# A minibinder against Fusarium dodecenoyl delta-isomerase

An exposed strand edge poses a double problem: its backbone needs hydrogen-bond partners, while the hydrophobic side chains on either face need cover from water. The site on Fusarium dodecenoyl delta-isomerase presented such an edge, flanked by helices and loops, to a 76-residue minibinder. All structures and binding effects described here were computed, and none was measured.

Target sequence: MNKLMIDCDKILIAAVNGPGVGYGTSSLGLFDLVYSVPDAYFFTPFVKWGLAAEACSSFTFAHAFGRQKASHLVLTGESMTAQELESAGLISKIFPADDFLNTVLGIAHRVAELPPISLKANKSLVTSYFKDQLHRANDLELELFAKLAAGSETKEAVQKFAIEQRAKKLRLAQRENL

Starting binder: MRSGLRIYAIRRKRKKGEKRPPSSAGGRRYLVFVFVFDPVNFPLWRAASRAFARLLRNDDGDDDEDEEVDVADYLR

Predicted complex (target, then binder):
């Protein structure tokens, strides 16, 4: 996925119609245009799961909105609102939830009617400056992921989650039998 | 539960009298891809990669229509 997006010469639009979690947040910096509903929130649970950043987010977030805001999103795992990400520059624009998809598809069709040689060339001007950094970020993230996924912190996080879900299931089953 | 990830491949509509560009000349007809993110389970992104790669490879067809893909169809 990541390499296909980095090397794509077509216009890539993200239409965020709900909460962005994990790859749904980390991949946003690989899109040319990002649109969101107003009530969306975004977080990256990488560190909570003992995992690495993904989808070039270790580069794209700091590049888009600076190291301190990127570190808050990546290192604390705290959520950010659609409004915060629009202000930071990761989200291009927020649209009302009513008819959201048709609004974004309308933009996509208007962009598709623009002069295609100029459109492709202008995307290349904007993106080619960063393409090597994106490929490097992807390679480093995948290497780190392979190390961490074999490690104890990920296993402990998965086990803790499984224990919590089993306990939740038992409480719900007890409610149904009362 | 419906899939939380769809991909729309958007084509430039041909105008009256406009010739179809040759596929071998790099004149690909899909110009815009829209990834629609609904609330979803984590595993769909691997299937999304397969769907997107297929759309990029198959852009050389005779079909002038846009394409919508439900990523769940690529889990099988």
């Amino acid at each position: 996925m990541n390499k296909l997006m980095i090397d794509c010469d077509k216009i890539l639009i993200a239409a965020v119609n709900g909460p962005g979690v994990g790859y749904g947040t980390s991949s946003l910096g690989l899109f040319d245009l990002v649109y969101s509903v107003p009530d969306a929130y975004f977080f990256t649970p990488f560190v909570k799961w003992g995992l690495a950043a993904e989808a070039c987010s270790s580069f794209t977030f700091a590049h888009a909105f600076g190291r301190q805001k990127a570190s808050h999103l990546v290192l604390t795992g705290e959520s950010m609102t659609a409004q915060e990400l629009e202000s930071a520059g990761l989200i291009s624009k927020i649209f009302p939830a009513d008819d959201f998809l048709n609004t974004v598809l309308g933009i996509a069709h208007r962009v598709a009617e623009l002069p295609p040689i100029s459109l492709k060339a202008n995307k290349s001007l904007v993106t080619s400056y960063f393409k090597d950094q994106l490929h490097r970020a992807n390679d480093l993230e995948l290497e780190l992921f392979a190390k961490l996924a074999a490690g104890s912190e990920t296993k402990e996080a998965v086990q803790k989650f499984a224990i919590e879900q089993r306990a939740k299931k038992l409480r719900l089953a007890q409610r149904e039998n009362l | 539960m419906r899939s939380g990830l769809r991909i729309y491949a958007i084509r430039r509509k041909r105008k009256k009298g406009e010739k179809r560009p040759p596929s071998s000349a790099g004149g690909r007809r899909y110009l815009v891809f829209v990834f629609v993110f609904d609330p979803v389970n984590f595993p769909l992104w691997r299937a999304a990669s397969r769907a997107f790669a297929r759309l990029l490879r198959n852009d050389d067809g005779d079909d002038d229509e846009d394409e919508e893909v439900d990523v769940a169809d690529y889990l099988r």

The binder's second strand, L31 to F37, paired with the target backbone from I11 to N17. One face met the target helix running from L101 to E113. The other, together with the binder's helix, covered target M1, L4, L12 and F31. Each variant was built from the current lead, initially the starting binder, and compared with it.

## The paired strand and neighboring helix

Variant 1, Y30W with F37Y, was predicted to be neutral. Loop residue W30 kept the backbone hydrogen bond to target K10. On the strand, Y37 traded contact with target F31 for V16 and added hydrogen bonds to target G18, G24 and S27. The cost of burying a hydroxyl may have offset the new bonds. Neither mutation was kept.

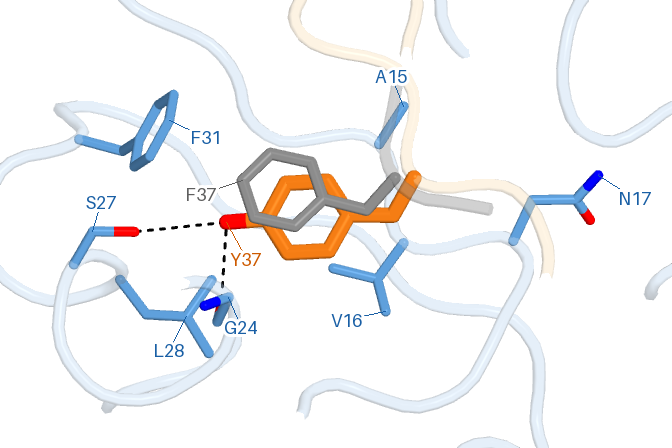
F37Y, with the old side chain in gray, the new one in orange, and target residues including V16, G24, S27 and F31 in blue. Only one of the repeated predictions is pictured each time, with dashes for its possible hydrogen bonds; the text follows the consensus of the predictions, so the two can differ.

Variant 2, V32K with F52L, underperformed in silico and was dropped. Binder V32 had nestled among target I11, I13, A108, V111 and A112, while helix residue F52 had covered target M1, L4 and L12. The variant could not be placed reliably, so its contacts were unknown. A charge in the valine's hydrophobic niche was a plausible cause.

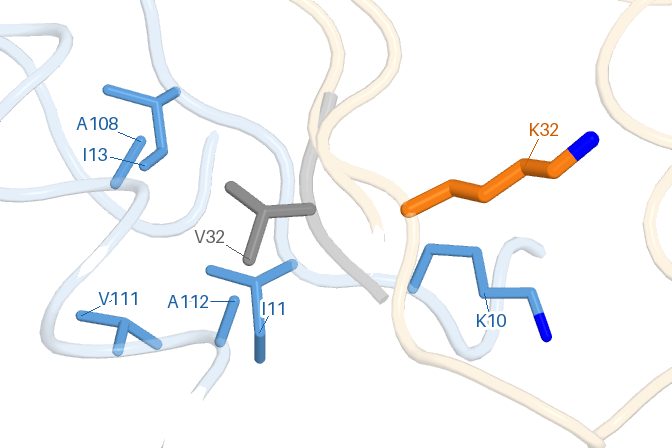
V32K beside target I11, I13, A108, V111 and A112.

Variant 3, F52L alone, was predicted to be tolerated, though it was not adopted. The leucine only grazed target M1, L4 and M5, so the ring's fuller contact appeared dispensable. This pointed to V32K as the main liability in the preceding pair.

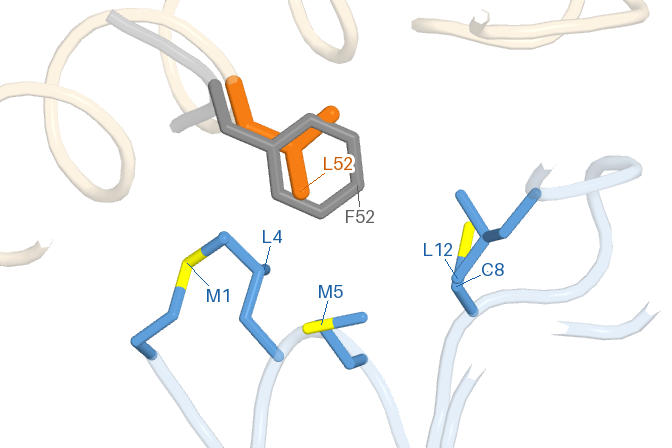
F52L near target M1, L4, M5 and L12.

In variant 4, V32N, F33Y and L56Y weakened the modelled interaction and were discarded. Strand residue F33 had rested against target K10 and L12, and helix residue L56 had skimmed target L4, C8 and K10. No dependable binding geometry emerged. Another polar replacement for V32 fitted a need for hydrophobicity there, but either tyrosine could have contributed.

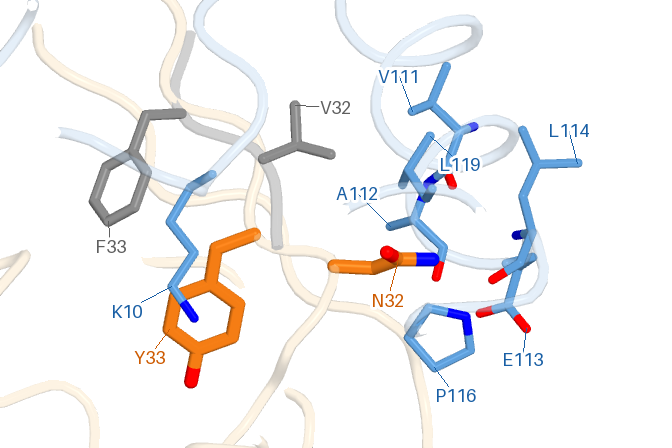
V32N and F33Y laid onto the earlier design's pose, with target K10, V111, A112 and P116.

Variant 5, L31K with V34I, performed about as well as the current lead in silico and did not replace it. K31 preserved strand pairing with target I11 but lost target P116. The larger I34 added target V104 and A108 to its contacts with I13 and L105, while binder V36 left target L101. Gains and losses may have cancelled.

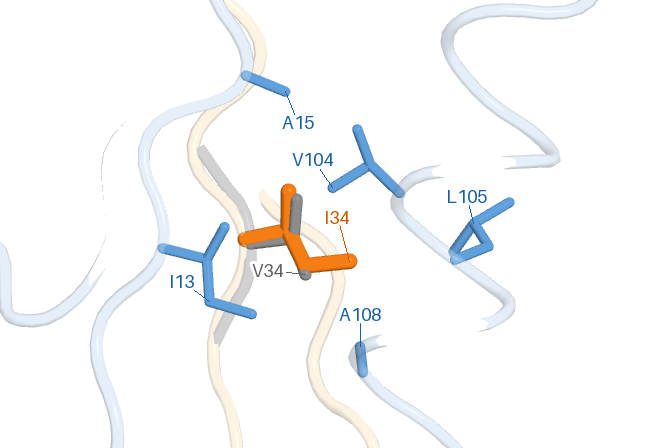
V34I among target I13, A15, V104, L105 and A108.

## The polar rim and the strand faces

Variant 6, D38N with F42R, was predicted to be beneficial. Loop residue N38 hydrogen-bonded to target N17, as the aspartate had. In the helix, F42 had lacked a steady partner, whereas R42 formed a salt bridge with target E54. Binder W45 also gained contact with target G24. The new charge pair was a likely explanation, although neither mutation was tested alone. This became the current lead.

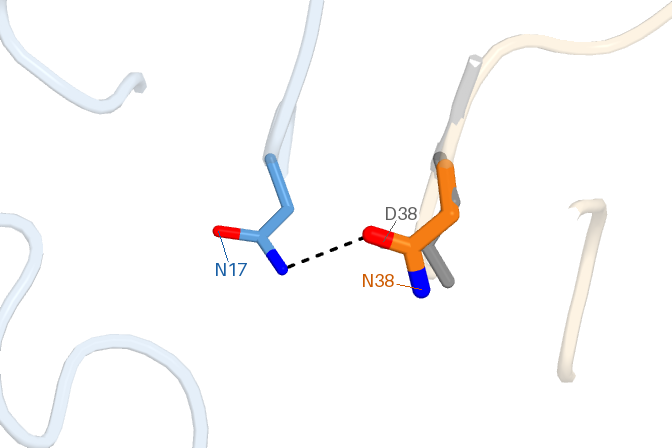
D38N beside target N17.

Variant 7 combined I10L, F33R and D59K and was predicted to be severely damaging. In the current lead, first-strand I10 lay against target A108 and H109, F33 covered target K10 and L12, and loop residue D59 formed a salt bridge with that same lysine. The variant had no trustworthy pose and was rejected. Added positive charge near target K10 could have been repulsive, but the individual effects were unresolved.

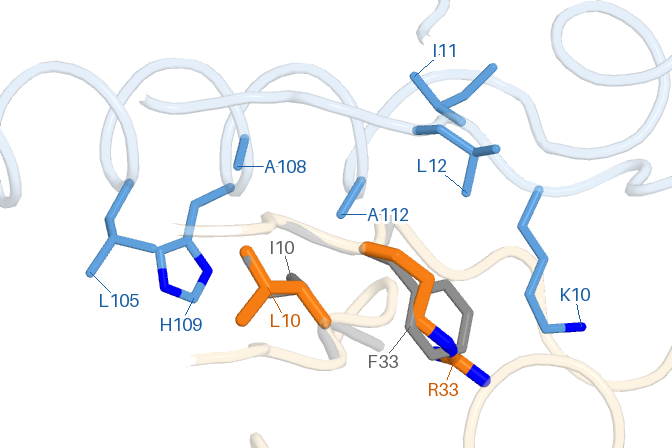
F33R and I10L with target K10, L12, A108 and H109.

## The target's N-terminus and the flanking contacts

With Y8L and A48V, variant 8 underperformed in silico and was set aside. On the first strand, Y8 had spanned target L101 and L105, but leucine reached only L105. Helix residue V48 met target M1 more fully than alanine had, yet binder S49 lost its hydrogen bond to the M1 backbone, and binder F37 lost target L28. Either reduced coverage or a nudged helix could have been responsible.

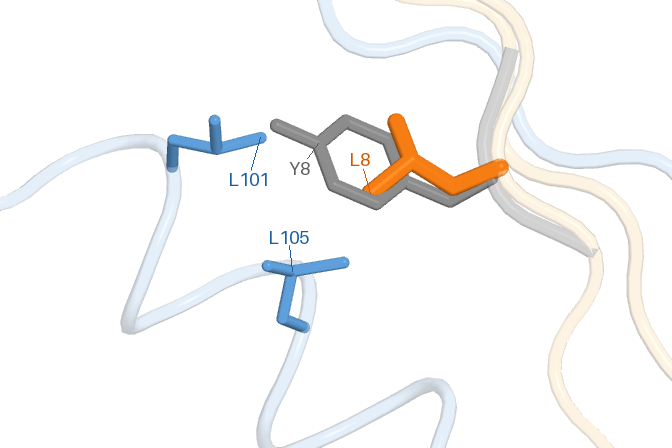
Y8L next to target L101 and L105.

The helix mutations A48E and S49K, in variant 9, were predicted to be deleterious and were not retained. Position 48 still only brushed target M1. K49 lay against that methionine but lacked serine's hydrogen bond to its backbone. Binder R12, F37 and W45 lost target P116, L28 and G24, respectively, suggesting that the long, charged side chains disturbed the wider fit.

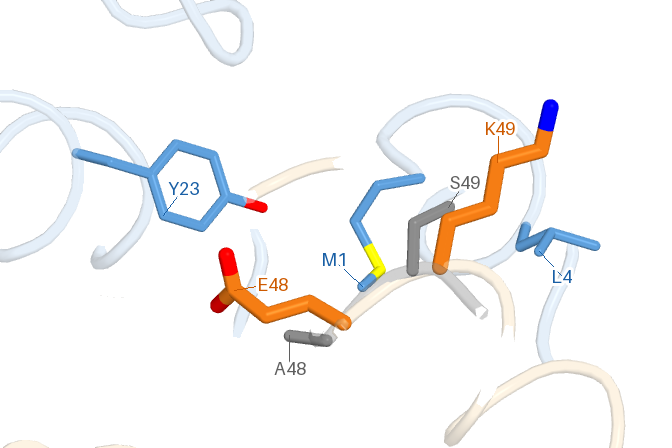
S49K and A48E near target M1, L4 and Y23.

Variant 10, R11L with D59Y, left the modelled interaction essentially unchanged, and the current lead stood. Loop position 11 remained at the fringe of target A112. Y59 gave up the salt bridge to target K10, and binder Y30 lost its backbone hydrogen bond to that residue. These peripheral bonds apparently contributed little, perhaps because water competed for them.

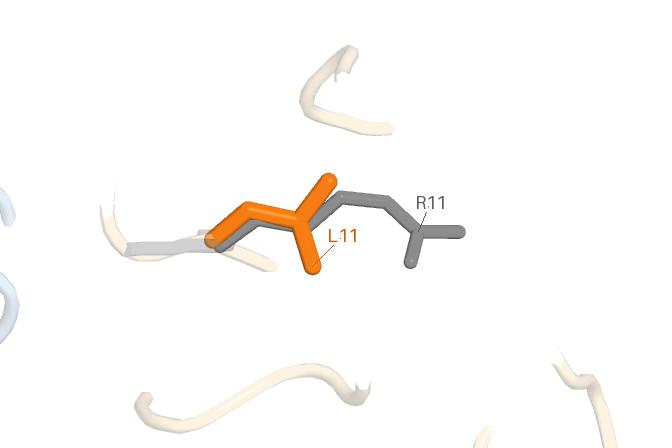
R11L, with no target residue close enough to be drawn.

## The aromatic cluster

Variant 11 carried F33A, F35Y and F52M, and its modelled interaction was weaker. Strand pairing survived, but A33 no longer covered target K10 and L12. Y35 kept target F31 and added M1, while M52 held target L4 without reaching L12. Uncovering target L12 was a reasonable explanation, though no single mutation could be blamed. None was carried forward.

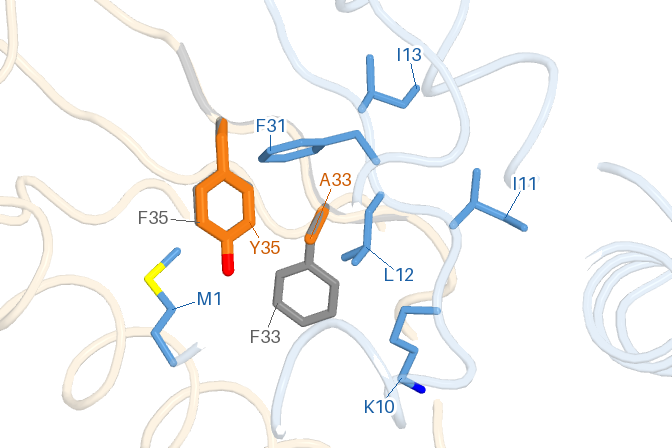
F35Y and F33A with target M1, K10, L12 and F31.

Variant 12, the single mutation F52G, was predicted to be damaging and was dropped. Glycine lost the ring's contacts with target L4 and L12. Binder F37 and W45 also parted from target L28 and G24, and the hydrogen bond from binder S49 disappeared. Given the earlier tolerance of leucine, this position seemed to need hydrophobic bulk or helix stability more than aromaticity.

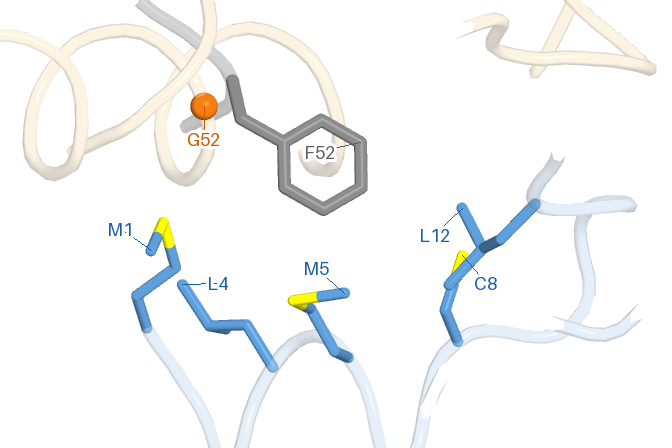
F52G facing target M1, L4, M5 and L12.

Variant 13, F37M, outperformed the current lead in silico and replaced it. Methionine kept the backbone hydrogen bonds to target A15 and N17 and still touched target A14, V16, L28 and F31. Contact with target G24 was lost, as was that between binder I10 and target A108, so the contacts did not explain the gain. A flexible chain may have fitted this pocket with less strain than phenylalanine or tyrosine.

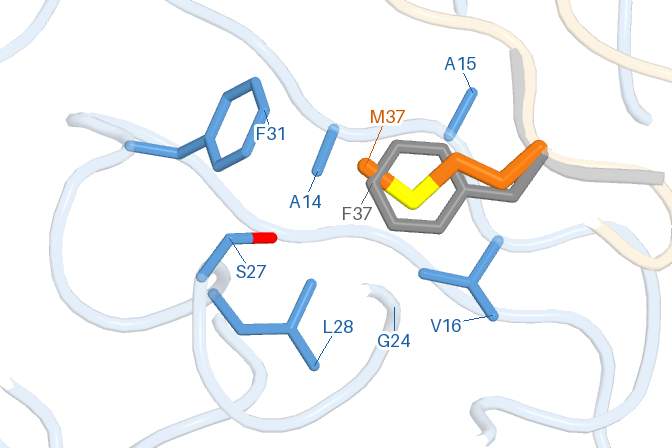
F37M among target A14, V16, G24, L28 and F31.

## The loops and strand ends

Variant 14, with R28G, N38E and S49L, was predicted to be deleterious and was not kept. Loop position 28 stayed marginal to target K10, and E38 hydrogen-bonded to target N17, which N38 only grazed in this lead. L49 touched target M1 and M5 but lost serine's bond to the M1 backbone, and the salt bridge from binder D59 disappeared. As with S49K, losing the small hydroxyl side chain may have mattered, although neither replacement was isolated.

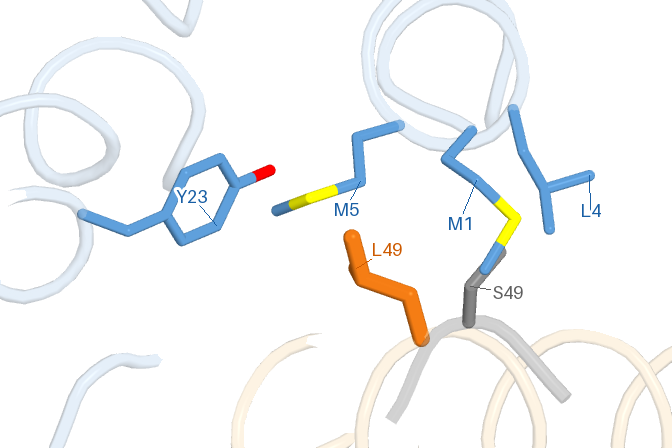
S49L near target M1, L4, M5 and Y23.

Variant 15, comprising R11K, R12Q and L31I, was predicted to be advantageous and became the current lead. K11 remained peripheral. Loop residue R12 had leaned on target A112, E113 and P116, whereas Q12 merely skimmed A112 and P116. Binder D66 lost its hydrogen bond to target H109. I31 kept leucine's contacts and also reached target L119. A beta-branched residue suits a strand and may have improved the fit, but the gain could be assigned only to the combination.

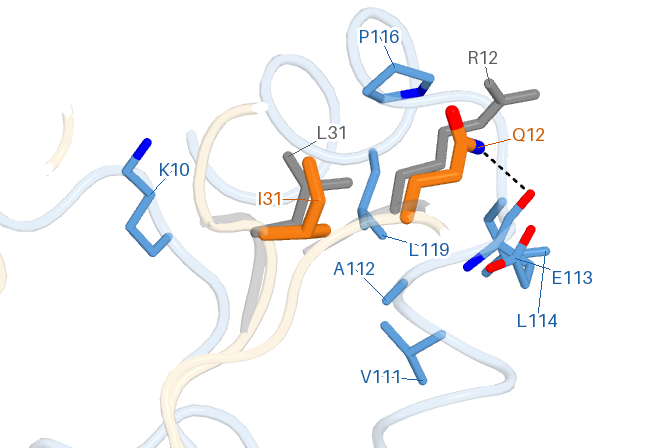
L31I and R12Q with target A112, E113, P116 and L119.

## The assembled interface

The best design was variant 15, which carried R11K, R12Q, L31I, F37M, D38N and F42R. It far outperformed the starting binder in silico, and its interface was predicted with confidence.

Final binder: MRSGLRIYAIKQKRKKGEKRPPSSAGGRRYIVFVFVMNPVNRPLWRAASRAFARLLRNDDGDDDEDEEVDVADYLR

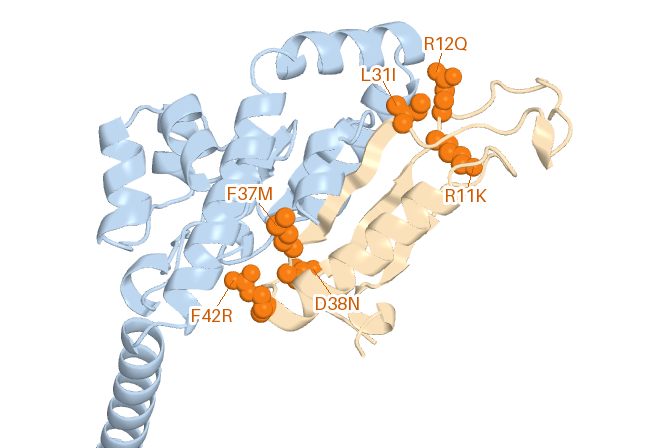
The final complex, with the target in pale blue, the binder in pale orange, and side chains that differ from the start as orange spheres.

The predictions favored a binder strand paired to the target through positions 31, 33, 35 and 37, with hydrophobic side chains on both faces. That meant valine at 32, methionine in preference to the aromatics tried at 37 and, on evidence from combined mutations, isoleucine at 31 and phenylalanine at 33 and 35. Around the strand, the favored binders had tyrosine at 8, a sizeable hydrophobic residue at 52, serine at 49 bonded to the target M1 backbone, and arginine at 42 facing target E54.

The predictions disfavored glycine at binder position 52. Less directly, they argued against polar or charged residues at 32, alanine or arginine at 33, and larger side chains at 48 and 49. Extra hydrogen bonds or contacts did not by themselves ensure stronger predicted binding.